# Side-chain swaps in a minibinder for ribosomal RNA large subunit methyltransferase H

The target is ribosomal RNA large subunit methyltransferase H from Alphaproteobacteria: MRISIVAIGRARMGSEAKLFQYYSDKLSMWQMSLIEKEVRKQVAPNKTISAEGDLISRAISKNSFIIAMDEKGKQVTSREFAKILSRQKDIGCGEVAFLIGGADGLSPTLIKRADLVLSLGQLTWPHLMARVLLIEQIYRAQQIIMGHPYHRD

The starting binder has 92 residues: MKNKKFSEKTLNAIKRILKEAYKKPFGFFSKVLTKEELDELLDKIKTQKDLEKFAKYVREKMIKEGMSEKLLNRVDVLFKYVFFEAEEVENQ

Here is the predicted structure of the unmutated complex.
């Protein structure tokens, strides 16, 4: 099963990109890809979400199980999240696509189109860190499925 | 390496990130430290070992306050970000 993260914003070679890669390199269970999209120039604030939505929409594979990340989405435990991913693998899903919007969130059209809408919680991070929080949760889900407790001293 | 003092540039980057995290309305720093305590503890950070001790201290206070698994995971990600930024700045 492939996992794609389609995210607004380019992390370049900063600490966000390094931290994302740190967790991505620890994934053995799934093929991981990060697809970054960015609106080229200034658009009106009321047009930004729609423009970002179009970029994300074109990046989604037509047979993907779509999980939209939204602050108002369902909050799940790490074990519940692991069960969601394990179930998609068990039913033969080829790809799970996670969508992360920009600072103003995902378009309503993308949220309606998604198969599942999840929240990373009420804490607001810079939008470039949302992908890092997500990849850490994906890594944690792998550890739960493999029976290796993710433990910190 | 862990006992080597950070450059002043690196110390300023660490402090900037942690003070910004304190301002955010996600509440784990403000629930476990006052602003005065944060400023005092940040001034004691000179080495990577000091930063590790600070991270452990914050995490232990969060556990004692009964904070959720989700918040504990987030403080872990925050401090990994701080460590990576400190390394980035120190090597430039």

Binder helix 4 lies across the site. One end meets target S15, E16, K18, L19 and Y22, the middle covers M129, L133 and E136, and the other end reaches the target loop around L120 to W125, which binder helix 1 also approaches. All structures and outcomes here are computed predictions, so real binding may differ.

Every swap is in the binder, and each design is built on and compared with the reference, meaning the best design so far.

## P to F at position 25, K to Q at position 70

Binder P25 has no steady target contact, while K70 hydrogen-bonds to target Q75. Swapping both likely favors complex formation, and this design becomes the reference.

F25 rests against target T124 and W125, whereas Q70 only grazes the target. Binder R74 gains a hydrogen bond to the target Q122 backbone, though binder F26 and E69 lose their contacts. The added aromatic packing plausibly outweighs those losses, but neither swap is tested alone.

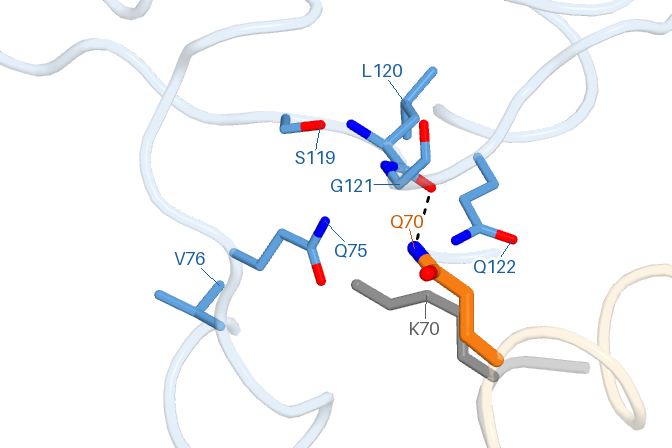
K to Q at position 70, with the old side chain gray, the new one orange, and target residues including Q75 and L120 to Q122 blue. The close-ups each come from a single predicted structure, whose polar contacts are dashed; the text follows the consensus of the predictions, so the two can differ.

## F to L at position 84, E to H at position 88

Binder F84 lies against target K18, L19 and Y22, and binder E88 forms a salt bridge with that lysine. If these swaps are introduced, binding is predicted to weaken sharply, so the reference stays.

No reliable bound arrangement emerges. Losing the broad ring, the charge pair or both could loosen this end of the helix.

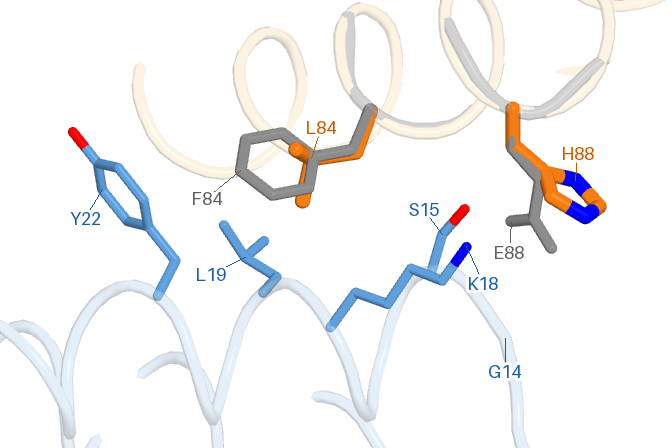
F to L at position 84 and E to H at position 88, overlaid on the reference pose near target K18, L19 and Y22.

## F to M at position 25, V to Y at position 77

Binder F25 contacts target T124 and W125, while binder V77 sits against target L133 and E136. The predicted verdict is strongly destabilizing for binding, and both swaps are dropped.

The binder cannot be placed with confidence. Tyrosine may be too bulky for the valine's space, although the lost ring at 25 could also matter.

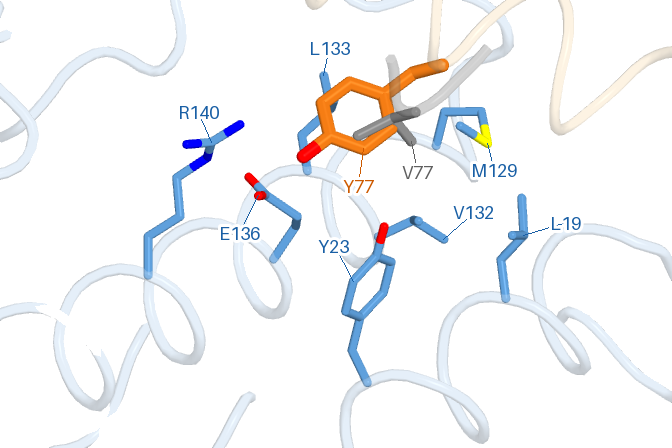
V to Y at position 77, among target residues including L133, E136 and R140.

## F to Y at position 25, F to R at position 84

Binder F25 covers target T124 and W125, and binder F84 covers target K18, L19 and Y22. This pair likely disfavors complex formation by a wide margin, leaving the reference unchanged.

The new contacts are uncertain. Arginine would bring positive charge beside target K18 and suit L19 poorly, but the extra hydroxyl at 25 cannot be cleared of blame.

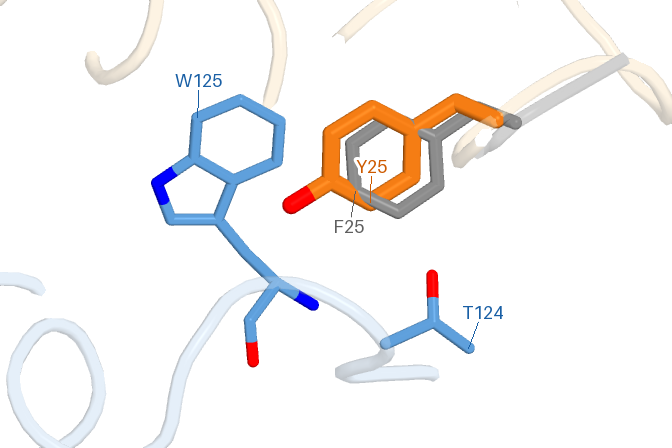
F to Y at position 25, overlaid on the reference pose beside target T124 and W125.

## R to I at position 74, F to L at position 84

Binder R74 hydrogen-bonds to the target backbone at L120 and Q122, while binder F84 spans target K18, L19 and Y22. With these swaps, binding is expected to weaken, and neither is kept.

I74 touches target W125 but has no side-chain donor, and L84 reaches only target L19. Lost hydrogen bonds and thinner packing probably outweigh gains elsewhere, including a salt bridge from binder D76 to target R140.

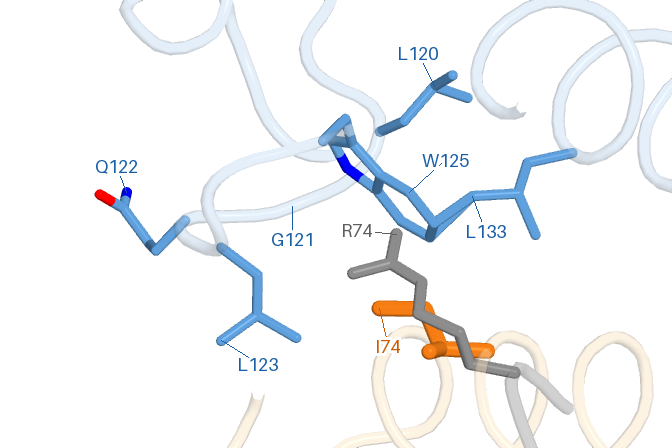
R to I at position 74, near target L120, Q122 and W125.

## V to P at position 77, F to Q at position 84

Binder V77 meets target L133 and E136, and binder F84 meets the patch around target L19. The computed verdict is severely destabilizing for binding, so the reference holds.

There is no trustworthy complex to inspect. Proline may distort helix 4, and glutamine is probably a poor substitute for a nonpolar ring.

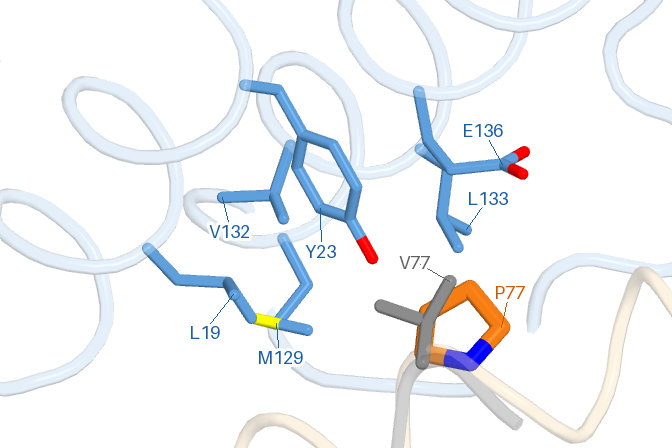
V to P at position 77, overlaid on the reference pose near target V132, L133 and E136.

## F to Y at position 25, Y to D at position 81

Binder F25 touches target T124 and W125. Binder Y81 nestles against target S15, E16 and M129, hydrogen-bonding to E16. These swaps likely disfavor complex formation heavily and are discarded.

The binder's placement is unresolved. Aspartate may be repelled by target E16, though both designs carrying Y25 fare badly, so that swap remains suspect too.

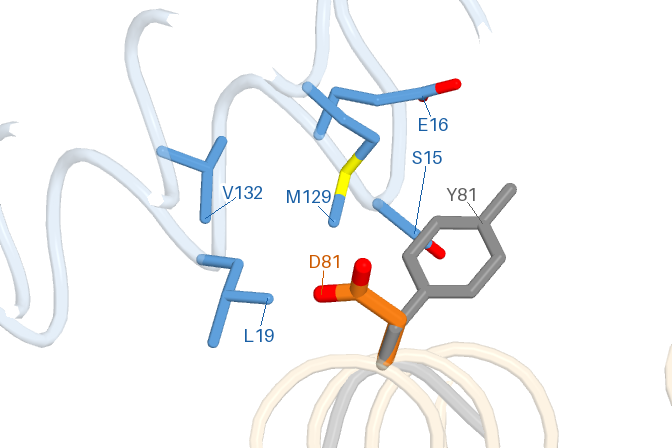
Y to D at position 81, overlaid on the reference pose near target S15, E16 and M129.

## R to Q at position 74, Y to H at position 81

Besides its backbone bonds, binder R74 leans on target L120, L123 and L133. Binder Y81 hydrogen-bonds to target E16. If both are swapped, binding is predicted to improve greatly, making this the reference.

Q74 keeps the bond to the target L120 backbone, adds one to W125, and lies against W125 and L133. H81 keeps the tyrosine's packing partners but hydrogen-bonds to target S15. Binder K24 and F28 now reach target P126 and Q122, respectively. Shorter polar side chains may let the binder seat more closely, with the credit belonging to the pair.

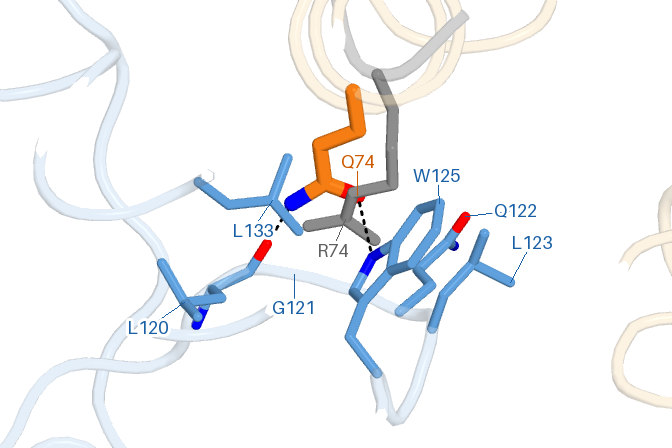
R to Q at position 74, near target L120, W125 and L133.

## K to R at position 24

Binder K24 rests on target P126. The predicted verdict on arginine is stabilizing for binding, and the swap is carried forward.

R24 retains that contact and adds a hydrogen bond to the target T124 backbone. This isolated swap earns the credit, probably because the guanidinium group offers more reach and more donors.

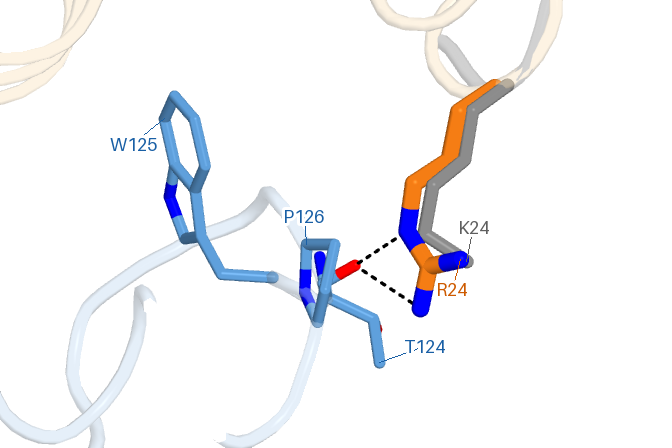
K to R at position 24, beside target T124, W125 and P126.

## Q to L at position 70, Q to M at position 74, V to N at position 77

Binder Q70 and Q74 both now hydrogen-bond to the target L120 backbone, Q74 also bonds to target W125, and binder V77 contacts target L133 and E136. Replacing them likely disfavors complex formation strongly, so the reference stands.

No dependable docking results. The swaps remove hydrogen-bonding groups at the loop and put an amide against a leucine, and either mismatch could be responsible.

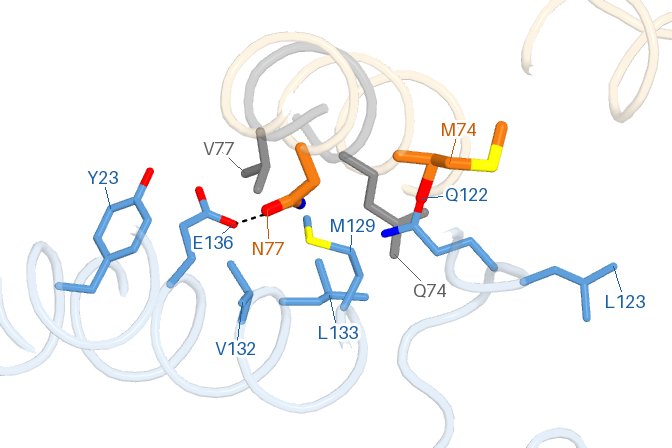
V to N at position 77 and Q to M at position 74, near target L123, L133 and E136.

## E to K at position 8, K to M at position 80, E to Y at position 88

Binder E8 has no steady partner, K80 lies along target L19 and Y22, and binder E88 pairs with target K18. With these swaps in place, binding is expected to improve, and all three enter the reference.

K8 also lacks steady contact. M80 covers the same residues without a charge, while Y88 trades the salt bridge for packing against target G14 and K18. A better nonpolar match is plausible, but the contributions cannot be separated.

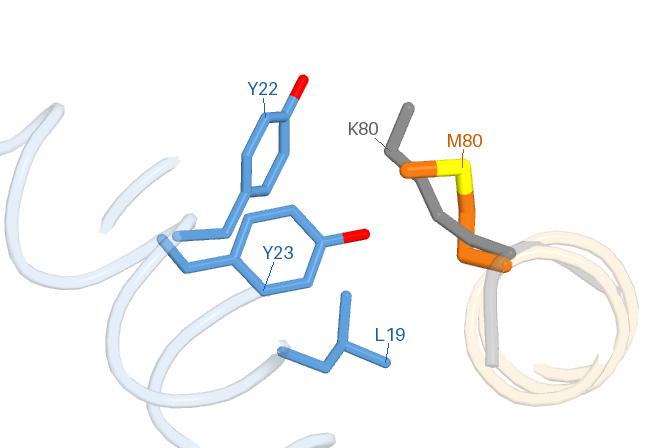
K to M at position 80, beside target L19, Y22 and Y23.

## Y to M at position 88

Binder Y88 covers target G14 and K18. The computed verdict on methionine is roughly neutral for binding, so tyrosine stays.

M88 touches the same residues plus target S15, suggesting that this position does not need an aromatic ring.

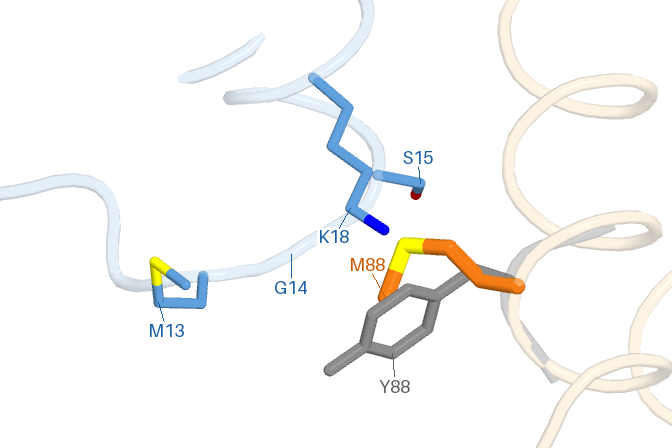
Y to M at position 88, near target G14, S15 and K18.

## F to L at position 25, F to I at position 28, E to Q at position 85

Binder F25 spans target L123 to W125, binder F28 contacts target Q122 and L123, and binder E85 hydrogen-bonds to target S15. This set likely disfavors complex formation greatly and is not kept.

L25 loses target T124 and I28 loses target Q122, while Q85 preserves the serine bond. Binder Y88 also slips off target G14. Reduced coverage of the loop by smaller side chains seems the likeliest cause.

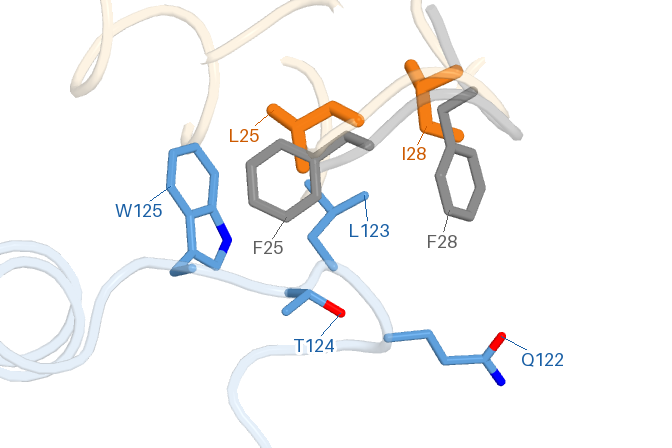
F to L at position 25 and F to I at position 28, along target Q122 to W125.

## N to Q at position 73, L to V at position 78, E to N at position 85

Binder N73, L78 and E85 contact target R140, W125 and S15, respectively. If all three are swapped, binding is predicted to weaken sharply, and the reference is retained.

Those contacts survive, and Q73 even adds hydrogen bonds to target S78 and Q137. Binder R24 loses its bond to target T124, but the contacts do not readily explain so large a drop.

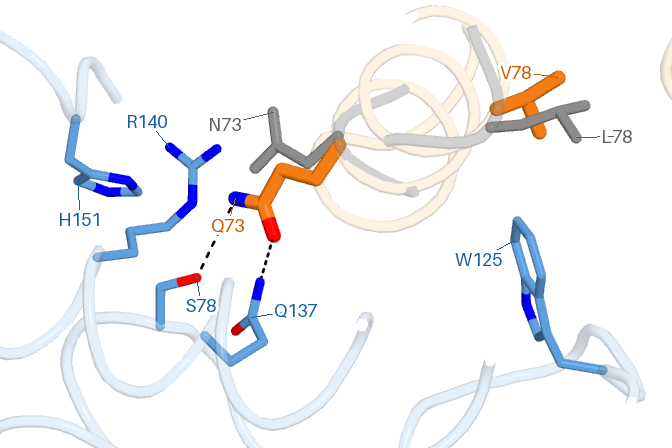
N to Q at position 73 and L to V at position 78, near target S78, W125, Q137 and R140.

## F to I at position 25, H to W at position 81, Y to H at position 88

Binder F25 covers target L123 to W125, binder H81 meets target S15, E16 and M129, and binder Y88 lies on target G14 and K18. The predicted verdict is destabilizing for binding, so none is adopted.

I25 retains only target L123. W81 keeps the histidine's contacts and adds target P126, while H88 exchanges packing for a hydrogen bond to target K18. Lost packing at 25 and 88 may outweigh anything the larger ring adds.

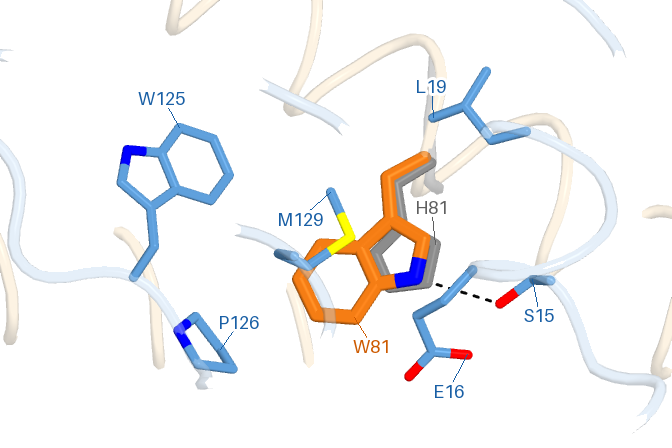
H to W at position 81, near target S15, E16, P126 and M129.

## What this target wants from a binder

The best design carries K8, R24, F25, Q70, Q74, M80, H81 and Y88, and is predicted to bind far better than the start, with a confidently modelled interface: MKNKKFSKKTLNAIKRILKEAYKRFFGFFSKVLTKEELDELLDKIKTQKDLEKFAKYVREKMIKEGMSEQLLNQVDVLFMHVFFEAEYVENQ

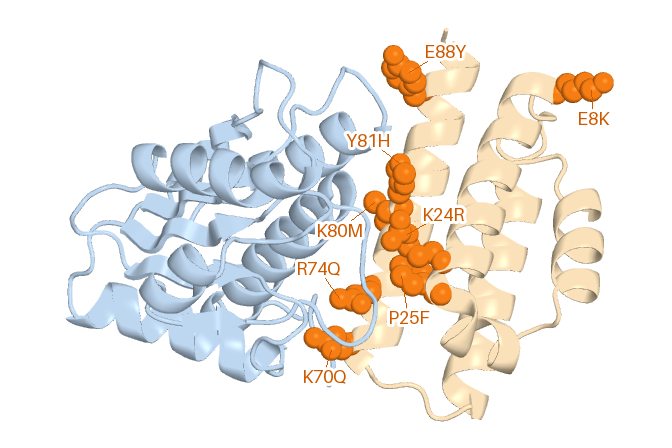
The final complex, with the target pale blue, the binder pale orange and the changed side chains as orange spheres.

At the target's L120 to P126 loop, the predictions favor broad nonpolar coverage from binder F25, F28, L71 and L78, together with side chains that hydrogen-bond to the backbone, R24 and Q74. Along the rest of binder helix 4, they favor a small nonpolar residue at 77, methionine at 80, a compact polar ring at 81, phenylalanine at 84 and a partner for target S15 at 85. Tyrosine and methionine serve about equally at 88.

The predictions disfavor designs that shrink the rings at 25, 28 or 84, make 74 nonpolar, put bulk, polarity or proline at 77, or place like charges beside target E16 or K18. Most of these preferences come from combined swaps, so they are less certain than the isolated results at 24 and 88.